# Side-chain edits in a minibinder for a Porphyromonas polyketide cyclase/dehydrase

The target was a polyketide cyclase/dehydrase from Porphyromonas.

Target sequence: MTIQSQPVASTYSCEAIYCKISDLTNLEEVQQLLEEKQVTVSSLSSDRCEVQAQVMKFPANLALVVSERIPTEEVRYQIEHDMMPANVSIRLTPQEAGGSTLVISLDAKLNPFVAGMVQPHLEEAVQYIANMLGQMRYDA

Starting binder sequence: SSSISFQFILAAMIKVFLKLIAVAHAAEKIEKKLKKIEKELEEEDEEDEEELEEEKKELEELIEEFFESLAAFYEEVEELAEEFKN

Structure prediction before any mutation:
């Protein structure tokens, strides 16, 4: 199952965006907020984040891994999970006016029945996230 | 500044994806139940009304669980959108 967002504009440069999205240690500043929502970060580095949570009525474990860095152009991630492993890409293109365009791509490995029930909801969520990444700040 | 920073979006993305896992899990339960019903119909031509009615009720409960999981997923997405606007 493959999903791609519409292109979204940002006023920030590809380099500024790349530097933020390629470093998972940024999560450290909000780790306490995650713990308040019963999401535990058990391992965190620039390349990898391991998470445990209680979701609805069952425990969930996943890892988010930076699988490839193409400086200023693209960051690729792998989500490791038993049921829903996925690959994510955020691709950055410079705009003539000095900002950037970003596109999120997601390839989730789900059986056809589950994928059919999930895909429209995931498409909507991916576009929401893309819109937010375009509107947010990449200072410092 | 009051703008949302990437670390808050990253945390929210993790929460949204965790809720999506719950939706996928609920969908998988529905699939397994449907396959079980199909297999039972193929193995024997004998099916009583009580067993069929029980299977229908169990399937209905799994469908309700799927929609509950989906509602929780959309609540998480909307919470993120509201935080972004503020």
């Amino acid at each position: 199952m493959t999903i791609q967002s519409q292109p979204v504009a940002s006023t920030y440069s590809c380099e500024a965006i790349y530097c933020k999205i390629s470093d998972l240690t940024n999560l450290e500043e909000v780790q306490q907020l995650l713990e308040e929502k019963q999401v535990t970060v058990s391992s965190l580095s620039s390349d990898r984040c391991e998470v445990q949570a209680q979701v609805m009525k069952f425990p969930a474990n996943l890892a988010l891994v930076v699988s490839e860095r193409i400086p200023t152009e693209e960051v690729r991630y792998q989500i490791e999970h038993d049921m829903m492993p996925a690959n994510v890409s955020i691709r950055l293109t410079p705009q003539e006016a000095g900002g950037s365009t970003l596109v999120i791509s997601l390839d989730a490995k789900l059986n056809p029945f589950v994928a059919g029930m999930v895909q429209p909801h995931l498409e909507e969520a991916v576009q929401y996230i893309a819109n937010m990444l375009g509107q947010m700040r990449y200072d410092a | 500044s009051s703008s949302i920073s990437f670390q808050f979006i990253l945390a929210a993305m993790i929460k949204v994806f965790l809720k999506l896992i719950a939706v996928a899990h609920a969908a998988e339960k529905i699939e397994k139940k449907l396959k079980k019903i199909e297999k039972e119909l193929e193995e024997e031509d004998e099916e009583d009304e009580e067993e069929l009615e029980e299977e229908k009720k169990e399937l209905e409960e799994l469908i309700e669980e799927f929609f509950e999981s989906l509602a929780a997923f959309y609540e998480e997405v909307e919470e993120l959108a509201e935080e972004f606007k503020n």

All structures and outcomes described here came from computation, and remain predictions that no measurement has checked.

## Round 1

The binder received K to E at position 15, H to L at 25, F to M at 73 and Y to K at 74. My guess from the predictions is that these edits weakened binding. E15 and K74 formed salt bridges with target K37 and E124, but position 15 lost its packing on target L34, and both second-helix edits gave up contact with target H121. Exposed charge pairs may have been poor compensation for that packing. The starting design remained the current lead.

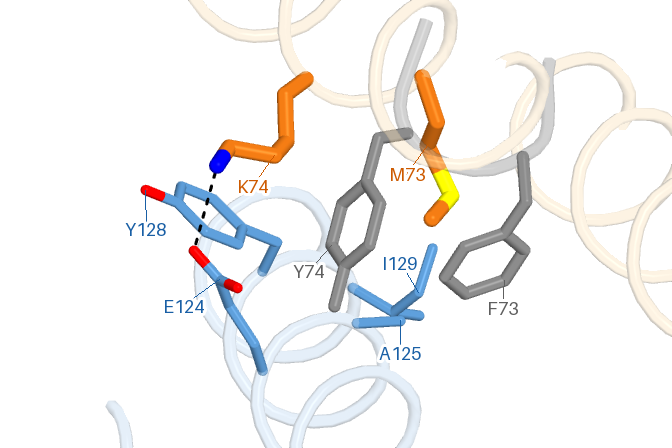
Y to K at 74 and F to M at 73 near target E124, A125, Y128 and I129, with the old binder laid onto the new pose (old side chains gray, new orange, target residues blue). Each close-up shows one of several predicted models, with close polar atoms joined by dashes; the description keeps to bonds found in a majority of the models.

## Round 2

A to Q at position 24 and L to E at 80 strengthened predicted binding to the target. In the first helix, A24 had touched only target M83. Q24 also reached target L110 and N111 and hydrogen-bonded to the backbone of M83 and N111, its amide suiting the exposed peptide groups of these loops. E80 lost the leucine's contact with target M132, so Q24 was the likelier contributor, though it was not tested alone. Both edits entered the current lead.

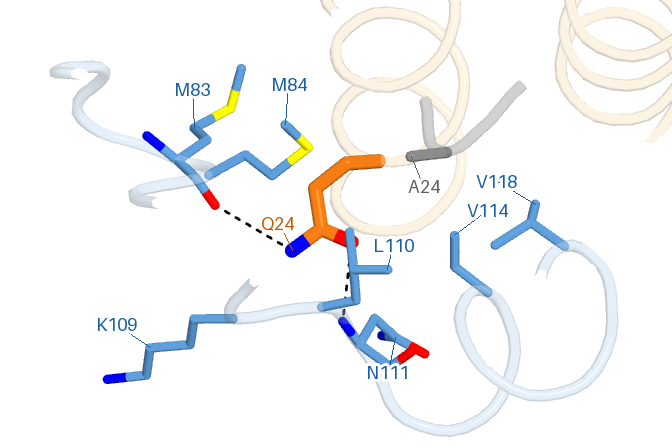
A to Q at 24 beside target M83, L110 and N111.

## Round 3

It would seem that F to N at position 17, I to E at 21, A to S at 22 and F to A at 84 left predicted affinity far lower. Binder I21 had nestled among target F58, L62, H81 and M84, whereas E21 kept only H81, with a hydrogen bond. N17 retained only target I79 of its hydrophobic partners. Placing polar groups in this greasy region probably cost more in lost hydration than it repaid. The edits were discarded.

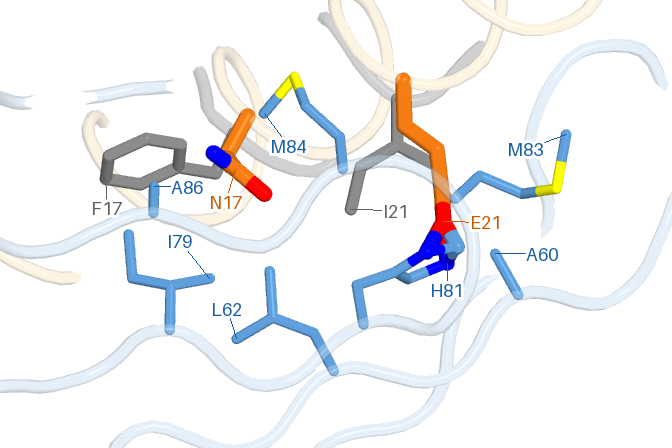
F to N at 17 and I to E at 21 near target L62, I79, H81 and M84.

## Round 4

The binder with K to Y at position 19, I to V at 21, Q to M at 24 and E to V at 28 was a weaker predicted hit than the current lead. The shorter V21 reached only target H81. M24 packed against target M84, L110 and V118 but could not reproduce the glutamine's hydrogen bonds. The pose also shifted, making individual effects hard to separate, and nothing was kept.

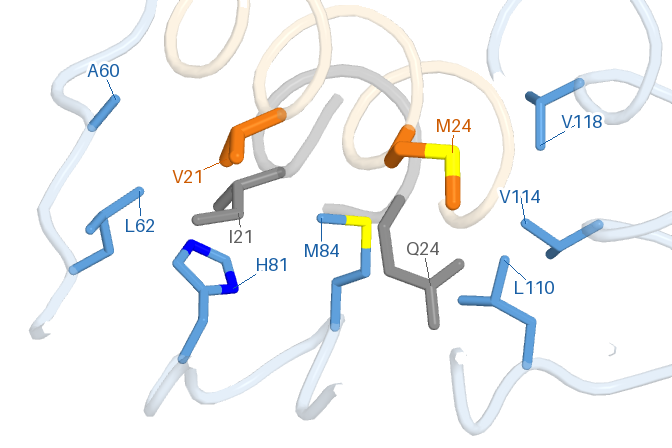
Q to M at 24 and I to V at 21 near target H81, M84, L110 and V118.

## Round 5

My guess is that I to P at position 21 and A to S at 27 greatly weakened binding, as modelled. Binder S27 gained a hydrogen bond to target N111, but P21 lost target F58 and L62. Proline also lacks the backbone NH that a helix needs, so it may have strained the first helix. The current lead stood.

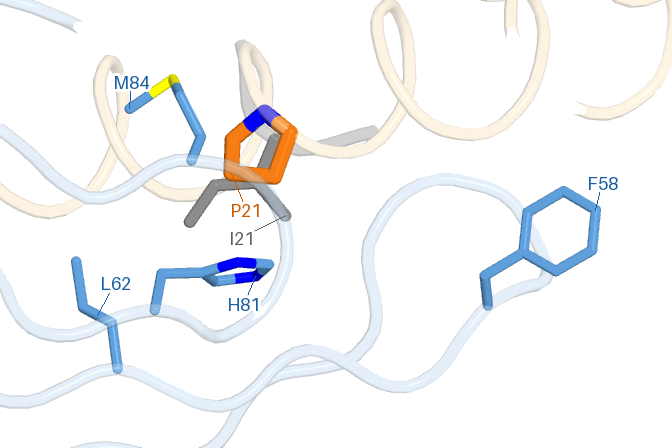
I to P at 21 among target F58, L62, H81 and M84.

## Round 6

Q to D at position 7, F to A at 8, F to L at 17 and A to G at 22 strengthened computed binding to the target. Near the start of the first helix, Q7 had hydrogen-bonded to target E29. D7 instead bonded to the backbone of target E28, E29 and V30, at the opening of a helix, where a carboxylate can cap free NH groups. That cap plausibly helped, since the other three edits all reduced their own target contacts. All four were carried forward.

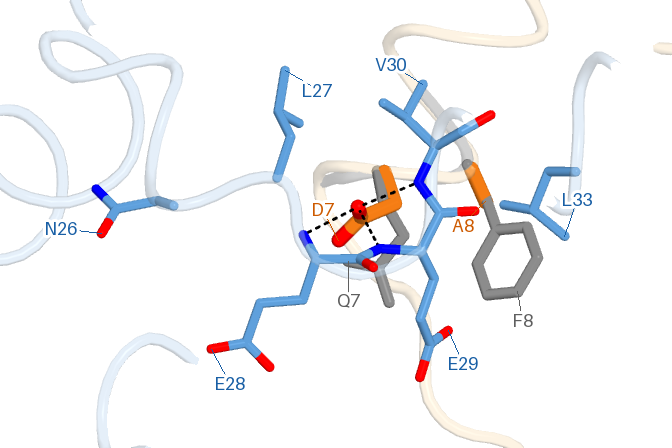
Q to D at 7 and F to A at 8 beside target E28, E29, V30 and L33.

## Round 7

It would seem that E to L at position 78 and A to L at 81 left modelled affinity much lower. In the second helix, A81 had rested against target Y128. Both leucines only grazed that ring, and binder V77 lost target H121. The added hydrophobic surface found little to pack against, although these modest changes did not explain the size of the drop. Neither edit was kept.

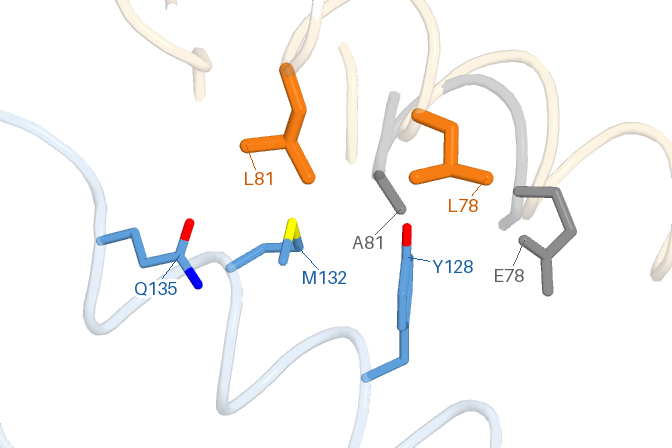
A to L at 81 and E to L at 78 near target Y128, M132 and Q135, with the old binder laid onto the new pose.

## Round 8

The binder with E to Q at position 28 and Y to M at 74 was predicted to be comparable to the current lead, which stayed in place. Q28 still lay against target M83. M74 preserved the packing on target H121 while losing the tyrosine's hydrogen bond to the backbone of target M117, suggesting that this bond was dispensable.

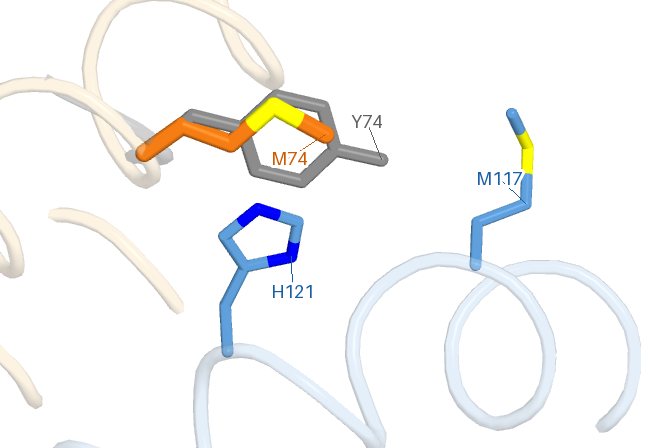
Y to M at 74 beside target M117 and H121.

## Round 9

My guess from the model is that S to Y at position 5, L to M at 20, Q to V at 24 and H to Y at 25 weakened binding. Binder Y5 picked up target R137, and Y25 kept the histidine's partners. However, M20 lost target L110 and V118, and although V24 touched both, it offered no polar group for the backbone of target M83, K109 and N111. The edits were dropped.

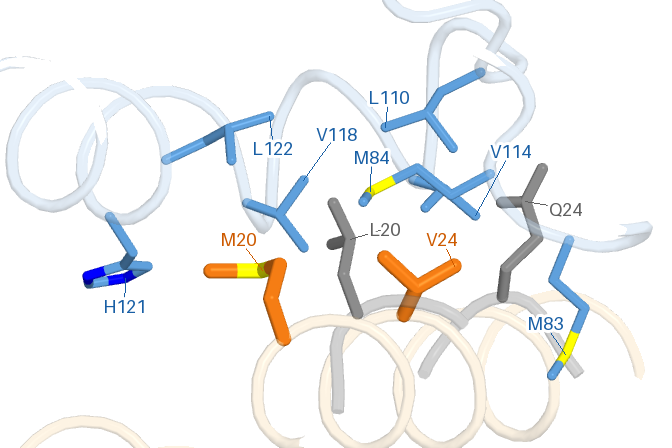
Q to V at 24 and L to M at 20 near target M83, M84, L110, V118 and L122.

## Round 10

A to S at position 11 and L to Q at 34 left predicted binding to the target essentially unchanged. Binder S11, still small, kept target L34 and added L33. The binder's own position 34 had no persistent target contact before or after, which probably explained its tolerance. The current lead was retained.

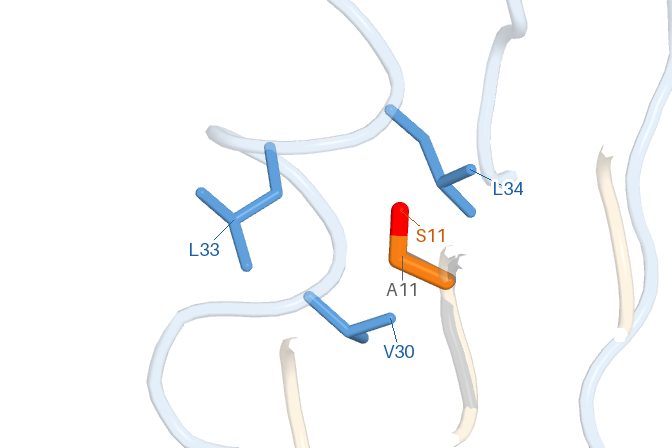
A to S at 11 beside target V30, L33 and L34.

## Round 11

It would seem that I to H at position 21 and F to L at 73 left computed affinity lower. Binder H21 hydrogen-bonded to target H81 and gained M83, but lost L62. F73 had spanned target V118, H121 and L122, while L73 reached only V118. Either a more polar residue at 21 or thinner packing at 73 could have been responsible. Both edits were set aside.

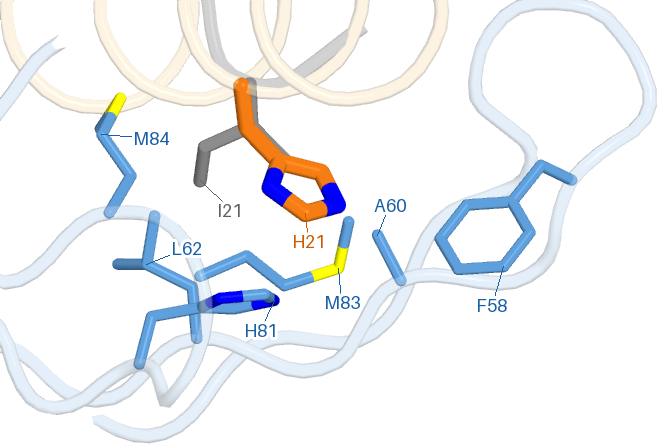
I to H at 21 among target F58, L62, H81, M83 and M84.

## Round 12

The binder with L to E at position 18, I to L at 21, Q to S at 24 and F to L at 84 was a far weaker predicted hit than the current lead. L18 had covered a hydrophobic patch of target V39, A53, V55 and L62, which the charged E18 largely abandoned. L21 kept only target H81, and the short S24 made none of the glutamine's backbone bonds. The pose moved, and the set was rejected.

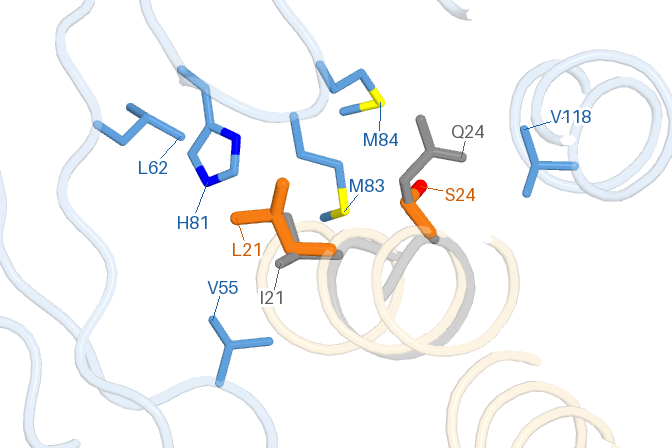
I to L at 21 and Q to S at 24 near target L62, H81, M83 and M84, with the old binder laid onto the new pose.

## Round 13

My guess is that A to L at position 12, Q to V at 24, E to D at 31 and F to W at 73 sharply weakened modelled binding. Binder L12 gained target M132, and D31 preserved the hydrogen bond to target N111. But V24 touched only target V118, and the bulkier W73 moved to target E124 and A125 as the pose shifted. Disturbing both sites probably outweighed the gain, and the current lead stood.

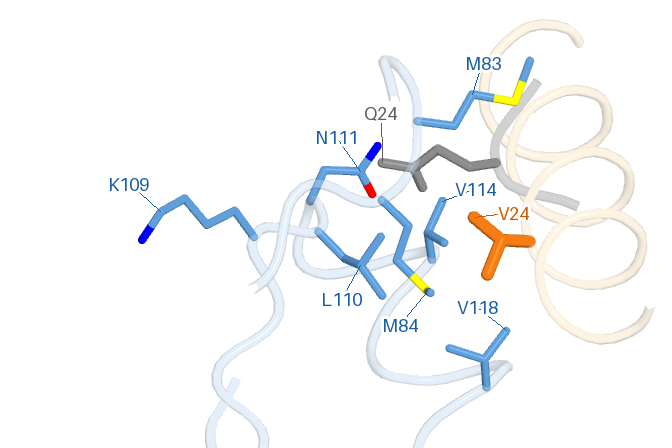
Q to V at 24 near target M83, K109, N111 and V118.

## Round 14

A to N at position 12 and L to G at 17 left computed binding to the target about the same. N12, like the alanine, scarcely met the target. G17 gave up target I79 with no evident penalty, suggesting that position 17 contributed little packing and that its loss of bulk in round 3 was unlikely to explain that drop alone. Neither edit was adopted.

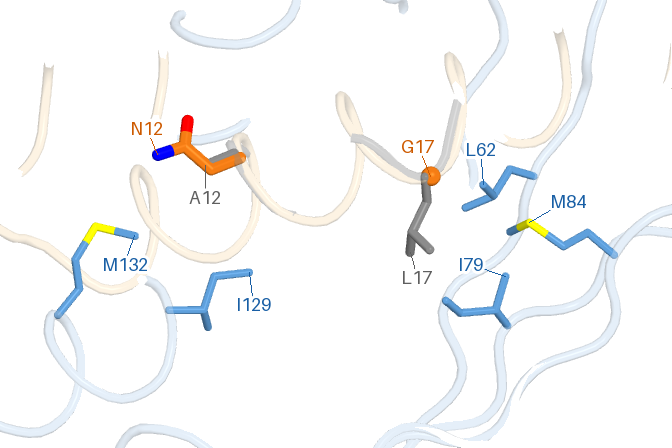
L to G at 17 and A to N at 12 near target L62, I79, M84 and M132.

## Round 15

It would seem that I to V at position 9, K to R at 15, A to R at 81 and F to A at 84 left predicted affinity higher. Binder V9 traded target I129 for M136 while keeping M132 and L133. R15 and R81 retained target K37 and Y128, respectively. A84 left target M132 for Y128, and its backbone hydrogen-bonded to target Q135. Smaller side chains may have let this end of the binder settle against the target helix, though A84 had also appeared in the much weaker prediction of round 3. All four edits joined the current lead.

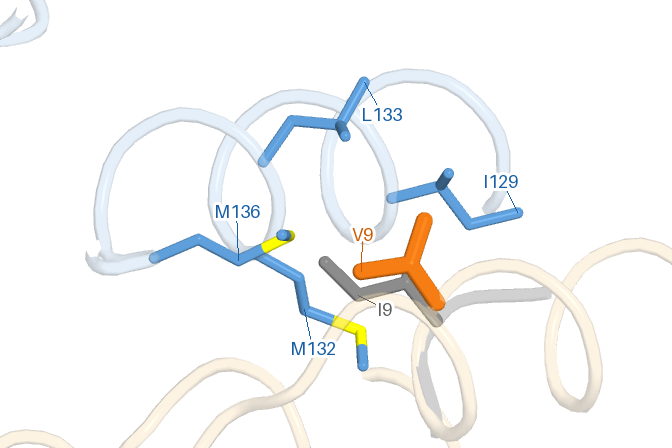
I to V at 9 beside target I129, M132, L133 and M136.

## Round 16

The binder with L to V at position 18, L to W at 20, Q to K at 24 and F to A at 73 was a much weaker predicted hit than the current lead. It could not be placed reliably on the target, so its new contacts were uncertain. Binder L20 had fitted among target M84, L110, V118 and L122, where tryptophan may have been too large, but the other edits also altered well-connected residues. None was kept.

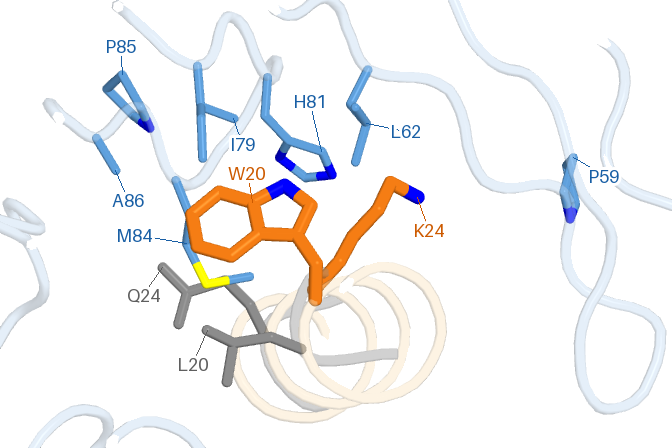
L to W at 20 and Q to K at 24, drawn with target L62, I79, H81 and M84.

## Round 17

My guess from the predictions is that F to G at position 6, V to D at 9, Q to M at 24 and F to L at 73 weakened binding. Binder F6 had packed among target K20, I21, L24, L27 and M136, and glycine left no side chain to do so. D9 placed a charge against target M132 and M136. In the shifted pose, M24 again replaced backbone bonds with hydrophobic contacts, and L73 reached only target A125. The current lead was unchanged.

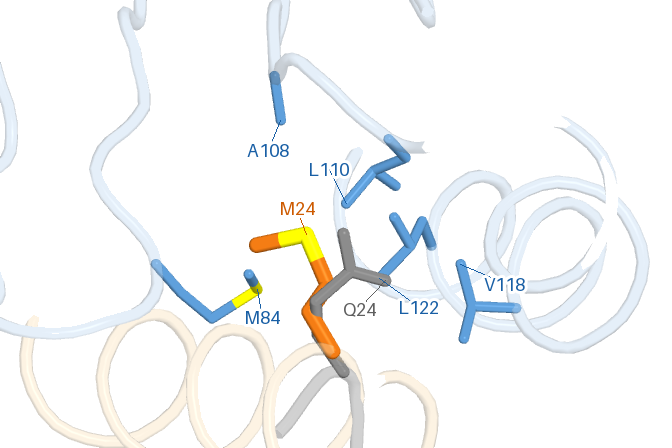
Q to M at 24 near target M84, A108, L110 and L122, with the old binder laid onto the new pose.

## Round 18

A to S at position 11, L to Y at 17, H to R at 25 and E to M at 80 left modelled binding to the target roughly unchanged. Binder Y17 added a hydrogen bond to the backbone of target M84, and M80 packed on target A125, Y128, I129 and M132, while R25 lost target M83. The richer contacts brought no net gain, and the edits were not adopted.

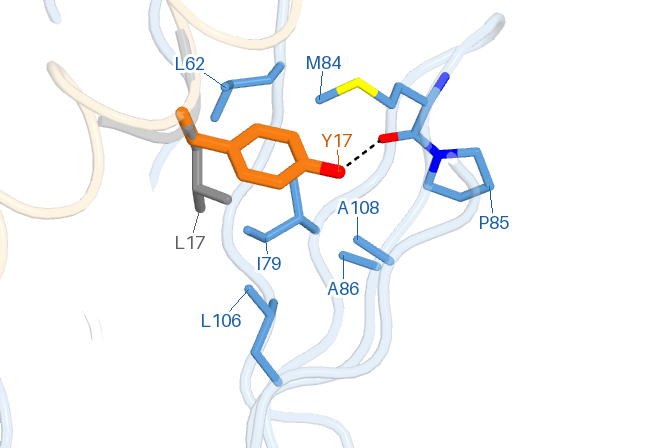
L to Y at 17 near target I79, M84 and A86.

## What the target wants from a binder

The best design came from round 15 and combined the edits of rounds 2, 6 and 15. It was predicted to bind far better than the start, with a confidently modelled interface.

Final binder sequence: SSSISFDAVLAAMIRVLLKLIGVQHAAEKIEKKLKKIEKELEEEDEEDEEELEEEKKELEELIEEFFESLAAFYEEVEEEREEAKN

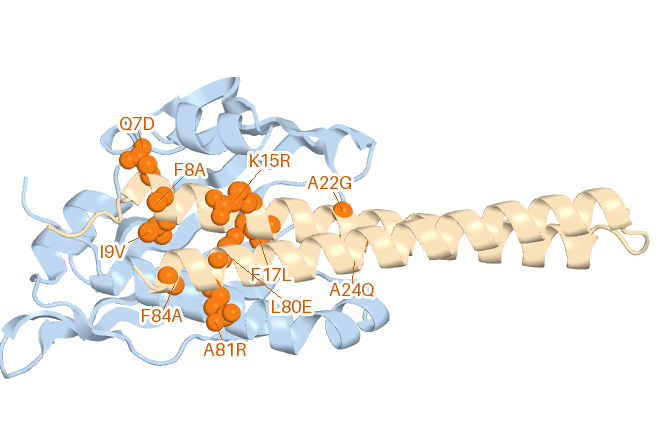
The final complex, with the target pale blue, the binder pale orange and side chains that differ from the start as orange spheres.

Because edits always came in groups, the preferences at single positions were inferences. The predictions favored a hydrophobic first-helix face: binder F6 against target I21, L24 and L27, L18 on target V39, V55 and L62, L20 between target M84 and L122, and I21 against target F58, H81 and M84. In the second helix, they favored phenylalanine at 73, spanning target V118 to L122. Every design that replaced one of these residues fared worse.

The predictions also favored two polar side chains that met the target's backbone: binder D7 at target E28 to V30, and Q24 at target M83, K109 and N111. Compact residues at binder positions 9 and 84, together with arginines at 15 and 81, suited the best design. Positions 11, 17, 34, 74 and 80 allowed some variation.

The predictions argued against charges in the hydrophobic face, proline within the first helix, extra bulk at 20 or 73, paired leucines at 78 and 81, and any of the tested replacements for the glutamine at 24.